Researcher: The target is a phage tail collar domain-containing protein from Burkholderiaceae, possibly just one domain of it: MAILALSNRAGMPIGVPVPFIGTPDKIPSNFVVAMGQTVLRSDYPTITSFALGSGVVVDDAAWLGSTVHRTKFSRGDGAATIRLPDLRGEAIYGADLGRGVRGAAIGDWLAGDMLPHIHVASTGAAGGHAHTGSTDSQGIHDHGGETGAAGAWNPAPDGFSRLLKPPYVGSITGGDTTNSGSEQAVGSGDSADILPAPDHKHAIPAAGSHFHNFNTSAAPDHDHTVTINSAGGTETRQRGTGYVFIMRVM

The starting minibinder is: LSKRSKRMIKKGKRVIKKVKKNPSKKMNRKLFKIMKILIRLANKEKDPALNMRLNMTSDMVQAEYMKHQ

Predicted structure:
Amino acid sequence: MAILALSNRAGMPIGVPVPFIGTPDKIPSNFVVAMGQTVLRSDYPTITSFALGSGVVVDDAAWLGSTVHRTKFSRGDGAATIRLPDLRGEAIYGADLGRGVRGAAIGDWLAGDMLPHIHVASTGAAGGHAHTGSTDSQGIHDHGGETGAAGAWNPAPDGFSRLLKPPYVGSITGGDTTNSGSEQAVGSGDSADILPAPDHKHAIPAAGSHFHNFNTSAAPDHDHTVTINSAGGTETRQRGTGYVFIMRVM
Amino acid sequence: LSKRSKRMIKKGKRVIKKVKKNPSKKMNRKLFKIMKILIRLANKEKDPALNMRLNMTSDMVQAEYMKHQ
């Protein structure tokens, strides 16, 4: 039975999807488009035998119920029909067969996929700003105490304190030999003659070093807007051309 | 061909409705006959829109037929 189905009578083997550059009405009479249609087993015993023995046939409920199976044969109604794979809009690639490149079973449909990637994004420079602040009121103080002493007057290195301008006239009475006498001013001139006092100044001491603490207001939290534009077209696809996939059925 | 395709689509839909109302062994045989005609017409139909409608209708007829197995 399978020998007649696999007989190489000439031309393309049964069940091989073949790219055809032509409209469906130009397909050779022993081929059909693979578009997920049912065909009668009685009309096409050769493709029926191939499909049922292919190892990649599923029940029609499974075929209709999951996209993964749409590119396989189905058993149709189980008795009178089979279903052909739906290859419209599909790319055919080599099955993995345990190589580890693409871990799908033979005839499984795989959705398009994209390698992992990132987008690099940055914000522009933003947020030049200033803080304002003030110190606590400081600075009212006095220096306390007194200036350094100044203005001690000793005009006479001879041991006599004299305010009167020389020459001195008058007598000093013999005074106290026991150091308890009184002394009279003795001047030669008018008693209103008093030596002028020299100019003097009082120094004000330096104040100590000090500092002021201050705080600024807290800055508010803020965000940056990042806009990443959408890129890409309708689908991720390889550049190519669309031929019709056909299968020999007899 | 296109006339027959449109007529058979209409008939297939009508027979489904009749079988749902009054299932019988006779009506199930009618479903099977219509299913075969729709499948064969779809294989011959060159207009893509009618081809799609024929295939959709034959799938509906097959589904109804299988309910009565």
């Amino acid at each position: 039975m399978a020998i007649l189905a696999l007989s190489n009578r000439a031309g393309m083997p049964i069940g091989v999807p073949v790219p055809f550059i032509g409209t469906p009405d130009k397909i050779p009479s022993n081929f059909v488009v693979a578009m997920g249609q049912t065909v009668l087993r009685s009309d096409y015993p050769t493709i029926t035998s191939f499909a049922l023995g292919s190892g990649v046939v599923v029940d029609d409920a499974a075929w209709l119920g999951s996209t993964v199976h749409r590119t396989k044969f189905s058993r149709g109604d189980g008795a009178a029909t089979i279903r052909l794979p739906d290859l419209r809009g599909e790319a055919i690639y080599g099955a993995d067969l345990g190589r580890g490149v693409r871990g799908a079973a033979i005839g499984d449909w795989l959705a398009g996929d994209m390698l992992p990637h990132i987008h690099v994004a940055s914000t522009g420079a933003a947020g030049g700003h200033a803080h304002t602040g003030s110190t606590d009121s400081q600075g009212i103080h006095d220096h306390g105490g007194e200036t350094g002493a100044a203005g001690a007057w000793n005009p006479a290195p001879d041991g006599f304190s004299r305010l009167l301008k020389p020459p001195y006239v008058g007598s000093i009475t013999g005074g106290d030999t026991t150091n308890s006498g009184s002394e009279q001013a003795v001047g030669s001139g008018d008693s209103a003659d008093i030596l002028p006092a020299p100019d003097h100044k009082h120094a004000i001491p330096a104040a100590g070093s000090h500092f002021h603490n201050f705080n600024t207001s807290a800055a508010p939290d803020h965000d940056h807007t990042v806009t990443i534009n959408s890129a890409g077209g309708t689908e991720t696809r390889q550049r190519g051309t669309g031929y019709v996939f056909i299968m020999r059925v007899m | 061909l296109s006339k027959r395709s449109k007529r058979m689509i209409k008939k297939g839909k009508r027979v489904i409705k009749k079988v749902k109302k009054n299932p019988s062994k006779k009506m199930n045989r009618k479903l099977f006959k219509i299913m075969k005609i729709l499948i064969r017409l779809a294989n011959k139909e060159k207009d893509p829109a009618l081809n799609m409608r024929l295939n959709m209708t034959s799938d509906m007829v097959q589904a109804e037929y299988m309910k009565h197995q």

Modeller: All structures and outcomes here come from prediction rather than measurement, so real binding may differ.

Researcher: The first step swaps the binder's Lys36 to Arg. What happens?

Modeller: It is predicted to be helpful, and this design becomes the parent for the next step. Both side chains rest against the target's Leu40 from the binder's second helix. Arginine keeps the positive charge and may offer the leucine a broader surface, but the unchanged contact doesn't explain the gain.

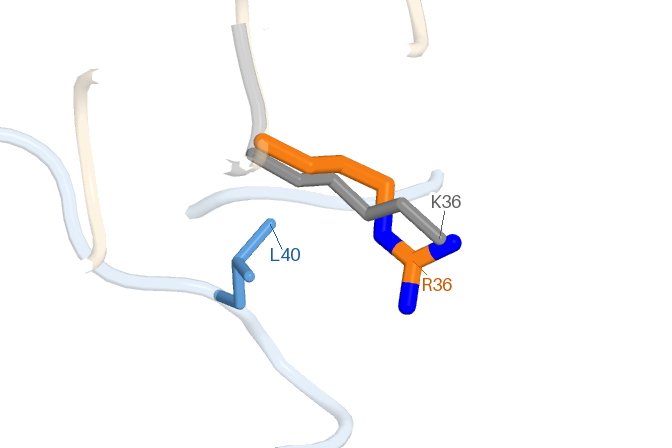
Lys36 to Arg beside the target's Leu40, with the old side chain gray, the new one orange and target residues blue. These views use one predicted model apiece and draw its polar contacts as dashes; the text follows the consensus of the predictions, so the two can differ.

Researcher: What about Gln62 to Ile, in the binder's third helix?

Modeller: That ranks far worse than the parent. The glutamine hydrogen-bonds to the target's Asp60 and Thr81 and lies against Asp77. Isoleucine's side chain cannot make those bonds, which may be why the binder no longer docks convincingly.

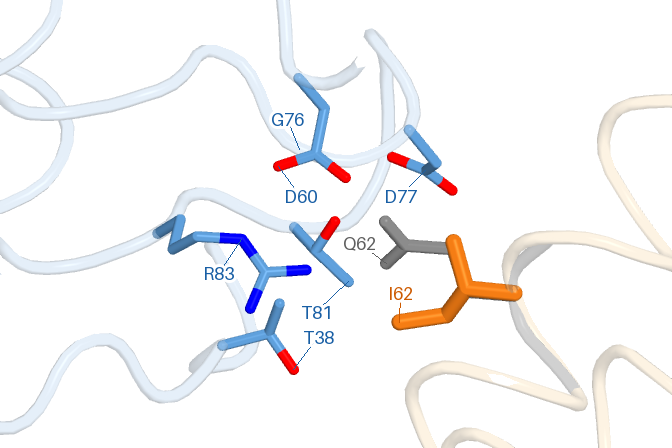
Gln62 to Ile, overlaid on the parent's pose, near the target's Asp60, Asp77 and Thr81.

Researcher: And Gln62 to Leu?

Modeller: It also scores far below the parent, with no reliable placement. Leucine is closer to glutamine in shape and suits a helix better than isoleucine, so the missing polar amide is the likelier problem in both cases. Gln62 stays.

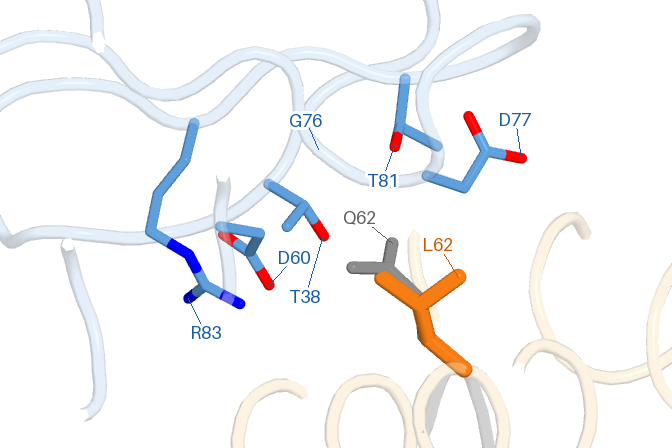
Gln62 to Leu, overlaid on the parent's pose, near the target's Asp60, Asp77 and Thr81.

Researcher: Next is Arg40 to Asp, in the binder's second helix.

Modeller: This is predicted to destabilize the complex severely. The arginine leans on the target's Leu40 and forms a salt bridge with its Asp43. A short, negative aspartate would cover less of the leucine and repel Asp43, plausibly explaining why the binding mode becomes uncertain.

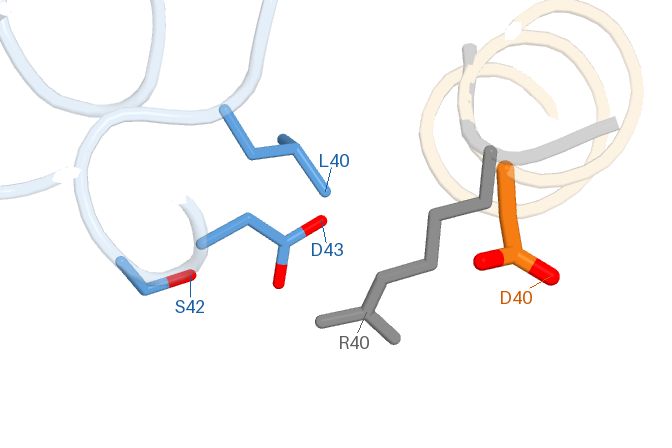
Arg40 to Asp, overlaid on the parent's pose, near the target's Leu40, Ser42 and Asp43.

Researcher: How does Asn55 to Glu fare?

Modeller: It is predicted to be very harmful. Asn55, in the third helix, only grazes the target's Gln37, yet the variant has no dependable docked position. Extra length or negative charge may fit poorly here, though so light a contact says little.

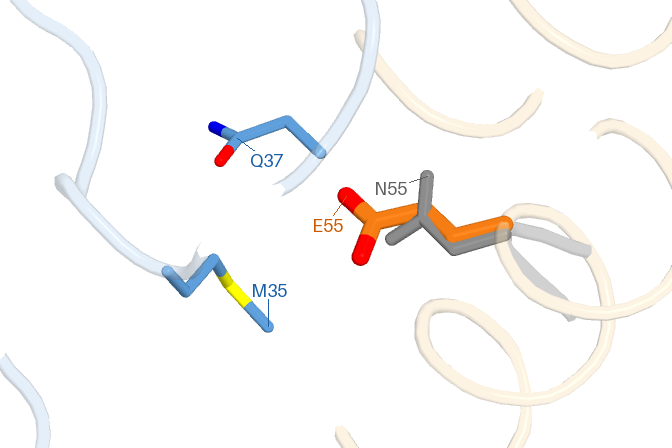
Asn55 to Glu, overlaid on the parent's pose, near the target's Met35 and Gln37.

Researcher: Suppose we combine Ile39 to Asp, Asn51 to Met, Asn55 to Val and Ser58 to Leu.

Modeller: The set ranks far worse, and its placement is unclear. In the parent, Ile39 in the second helix sits against a target strand at Thr38, Val39 and Leu40. Asn51, Asn55 and Ser58 merely brush the target's Met35, Gln37 and Thr38, respectively. Burying a charge against that largely nonpolar strand could be costly, but no single swap can be blamed.

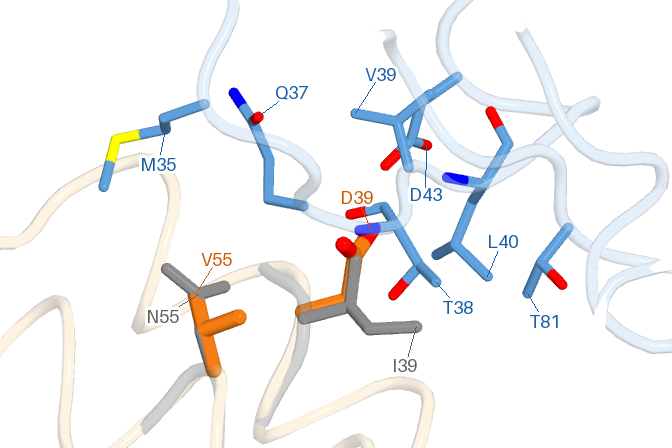
Ile39 to Asp and Asn55 to Val, overlaid on the parent's pose, near the target's Gln37, Thr38, Val39 and Leu40.

Researcher: What of Phe32 to His, Ile39 to Ala, Lys46 to Glu and Asp59 to Ser?

Modeller: Together they are predicted to diminish binding sharply, leaving no trustworthy arrangement. The parent's Phe32 contacts the target's Ala80, its loop residue Lys46 lies by the target's Asp25, and its Asp59, in the third helix, forms a salt bridge with the target's Arg83. Alanine would cover less of the strand, glutamate could repel Asp25, and serine lacks the charge for the bridge. Any of these might contribute.

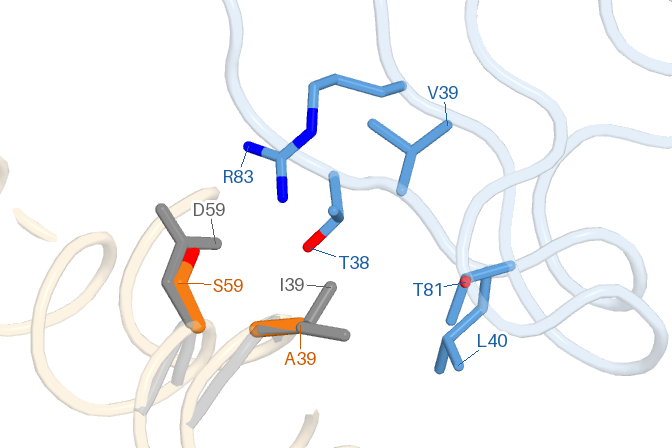
Ile39 to Ala and Asp59 to Ser, overlaid on the parent's pose, near the target's Thr38, Val39, Leu40 and Arg83.

Researcher: Now take Lys46 to Pro, Asp59 to Glu, Met66 to Lys and His68 to Gln.

Modeller: This scores far below the parent, with the docking in doubt. Proline would restrict the loop near the target's Asp25, and glutamate keeps its charge but might misalign the bridge to Arg83. Lysine replaces a methionine resting on the target's Asp77, while His68 has no consistent contact to lose. The effects cannot be separated.

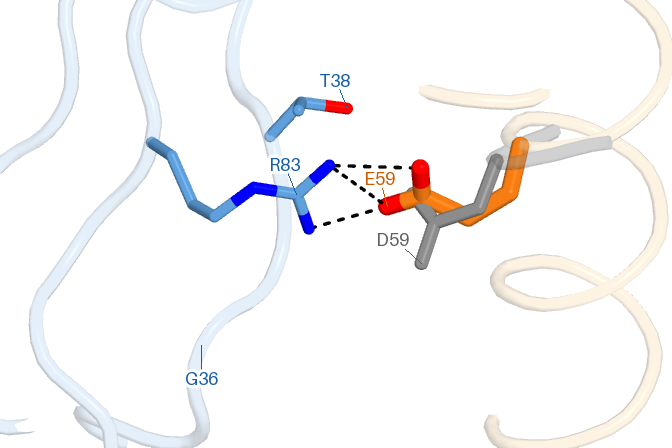
Asp59 to Glu with the target's Gly36, Thr38 and Arg83.

Researcher: And Phe32 to Leu, Ile39 to Leu, Asp59 to Phe and Tyr65 to Trp?

Modeller: That group is predicted to be very harmful, and no clear binding mode emerges. The leucines stay hydrophobic but reshape the surfaces facing the target's Ala80 and its strand. Phenylalanine cannot form the salt bridge with Arg83, and tryptophan enlarges a ring that only skims the target's Asp77. The lost bridge is one suspect among several.

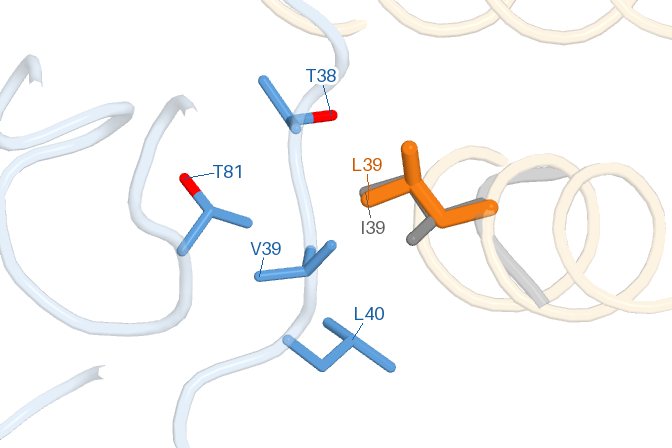
Ile39 to Leu, overlaid on the parent's pose, near the target's Thr38, Val39, Leu40 and Thr81.

Researcher: What does Asn43 to Gln do, in the binder's second helix?

Modeller: It is predicted to stabilize the complex, and is carried forward into the new parent. The asparagine only brushes the target's Tyr44, whereas glutamine also makes light contact with Val32, Gln37, Thr38 and Val39. The extra methylene probably lets the same amide chemistry reach across more of the surface.

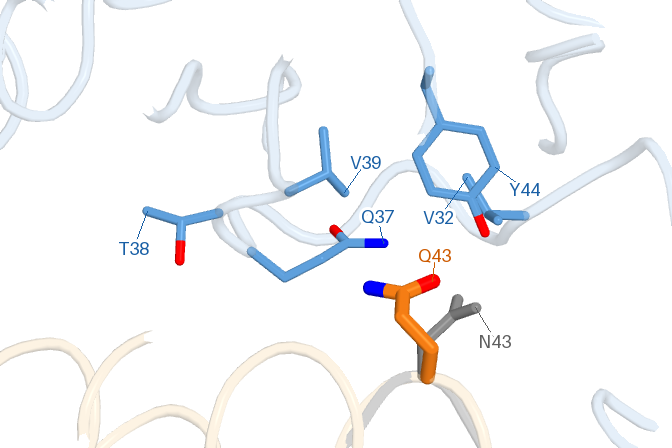
Asn43 to Gln among the target's Val32, Gln37, Thr38, Val39 and Tyr44.

Researcher: From there, consider Arg40 to Lys, Lys46 to Pro, Asp59 to Glu and Gln62 to Ile.

Modeller: The combination ranks far worse and cannot be placed with confidence. It alters both salt-bridging residues, stiffens the loop and removes the amide that bonds to the target's Asp60 and Thr81. Gln62 to Ile was very harmful alone, so we learn little about the other swaps.

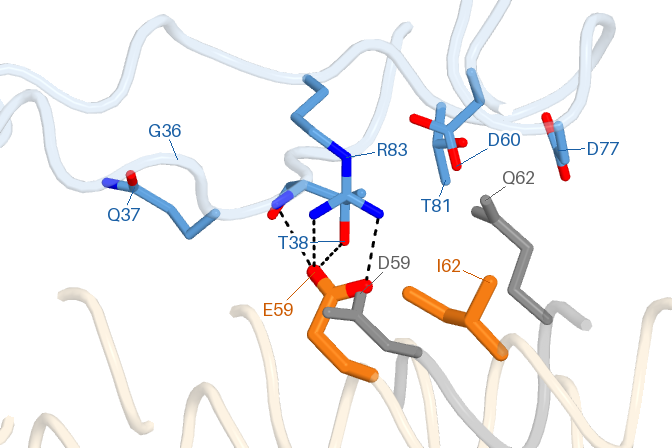
Gln62 to Ile and Asp59 to Glu near the target's Asp60, Asp77, Thr81 and Arg83.

Researcher: How about Arg36 to Trp?

Modeller: It is predicted to diminish binding greatly, and the binder's position becomes unreliable. Lysine and arginine both fit against the target's Leu40, so this site seems to prefer a flexible, positive side chain to a bulky ring, even beside a hydrophobic partner.

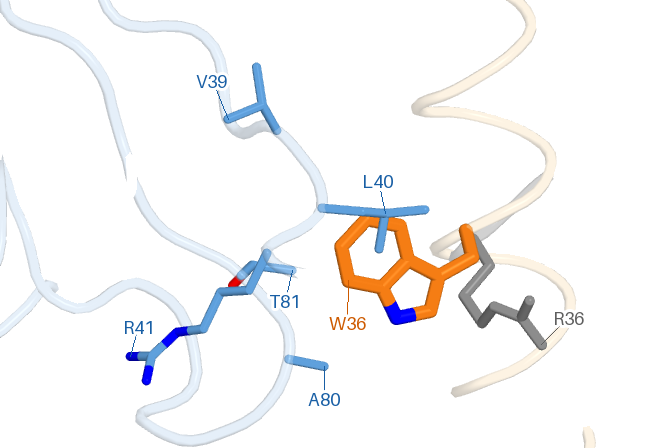
Arg36 to Trp, overlaid on the parent's pose, near the target's Leu40, Arg41 and Ala80.

Researcher: And Tyr65 to Trp by itself?

Modeller: It scores far below the parent. In the third helix, tyrosine's glancing contact with the target's Asp77 becomes a fuller one with tryptophan. That doesn't explain the drop, but it shows that more contact need not mean a better design.

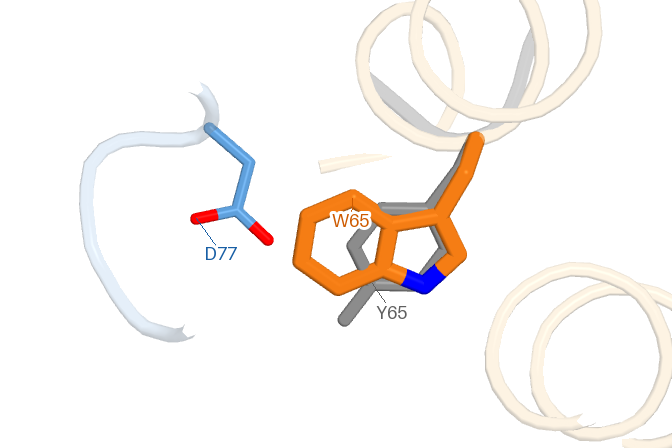
Tyr65 to Trp beside the target's Asp77.

Researcher: What follows from Asn51 to Arg?

Modeller: The swap is predicted to destabilize the complex badly, with no convincing docking. Asn51, in the third helix, has only a faint contact with the target's Met35. A long, charged side chain may be hard to accommodate there, though the contacts give no firm reason.

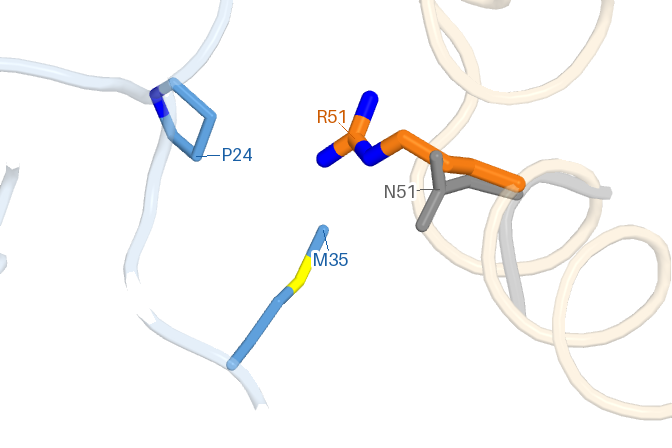
Asn51 to Arg, overlaid on the parent's pose, near the target's Pro24 and Met35.

Researcher: What about Phe32 to His alone?

Modeller: It is predicted to be harmless, ranking about level with the parent, which stays as it is. This second-helix position trades a nonpolar contact with the target's Ala80 for a hydrogen bond to Asp77. The gain and loss may roughly cancel.

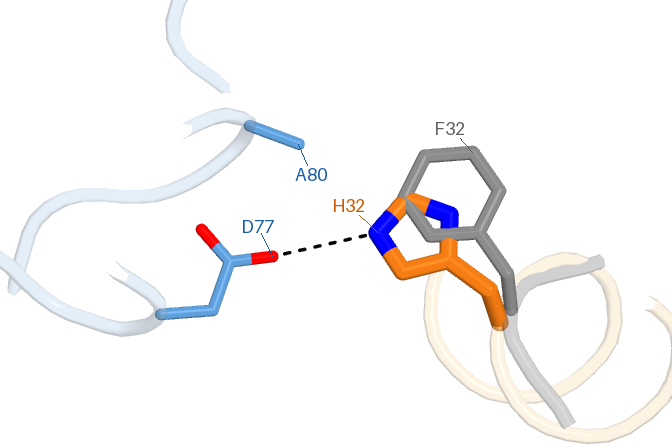
Phe32 to His near the target's Asp77 and Ala80.

Researcher: And if Lys3 to Arg, Phe32 to His, Val61 to Ala and Tyr65 to Trp come together?

Modeller: They are predicted to boost binding, and all are kept. His32 hydrogen-bonds to the target's Asp77, Trp65 lies against that same residue, and the binder's Gln62 gains a contact with the target's Gly76. Positions 3 and 61, in the first and third helices, have no lasting target contact before or after. Since His32 alone was neutral and Trp65 alone very harmful, context matters. Perhaps the smaller Ala61 makes room, or the two rings suit each other, but no swap can claim the credit.

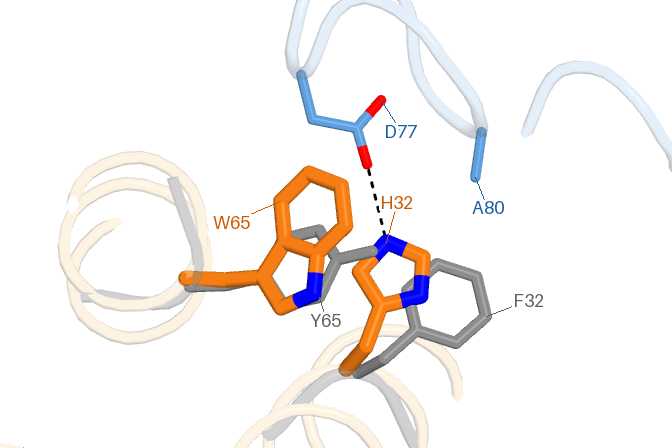
Phe32 to His and Tyr65 to Trp near the target's Asp77 and Ala80.

Researcher: Which design is best overall?

Modeller: That last one, which ranks far better than the start and has a confidently predicted interface. It carries Arg3, His32, Arg36, Gln43, Ala61 and Trp65: LSRRSKRMIKKGKRVIKKVKKNPSKKMNRKLHKIMRILIRLAQKEKDPALNMRLNMTSDMAQAEWMKHQ

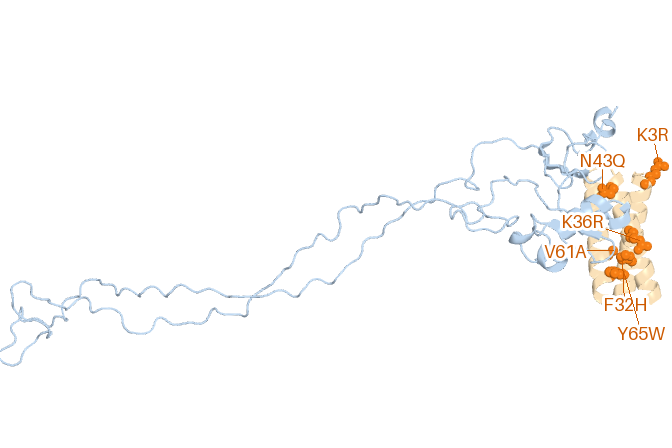
The whole final complex, with the target pale blue, the binder pale orange and side chains that differ from the start as orange spheres.

Researcher: So what does this target want from a binder?

Modeller: In the binder's second helix, the predictions favor arginine at 36 and 40 against the target's Leu40, with Arg40 also pairing with Asp43, and glutamine over asparagine at 43. The hydrophobic Ile39 covers the target's Thr38, Val39 and Leu40, though it is never varied alone.

In the third helix, they favor the amide of Gln62 for the target's Asp60 and Thr81. Asp59 supplies a negative partner for Arg83, again without an isolated test. The binder's His32, Trp65 and Met66 gather around the target's Asp77, but the tryptophan is favored only with its accompanying swaps.

The predictions argue against aliphatic side chains at binder position 62, negative charge at 40 and a bulky ring at 36. They also disfavor arginine at 51 and glutamate at 55, so even positions that hardly meet the target deserve care.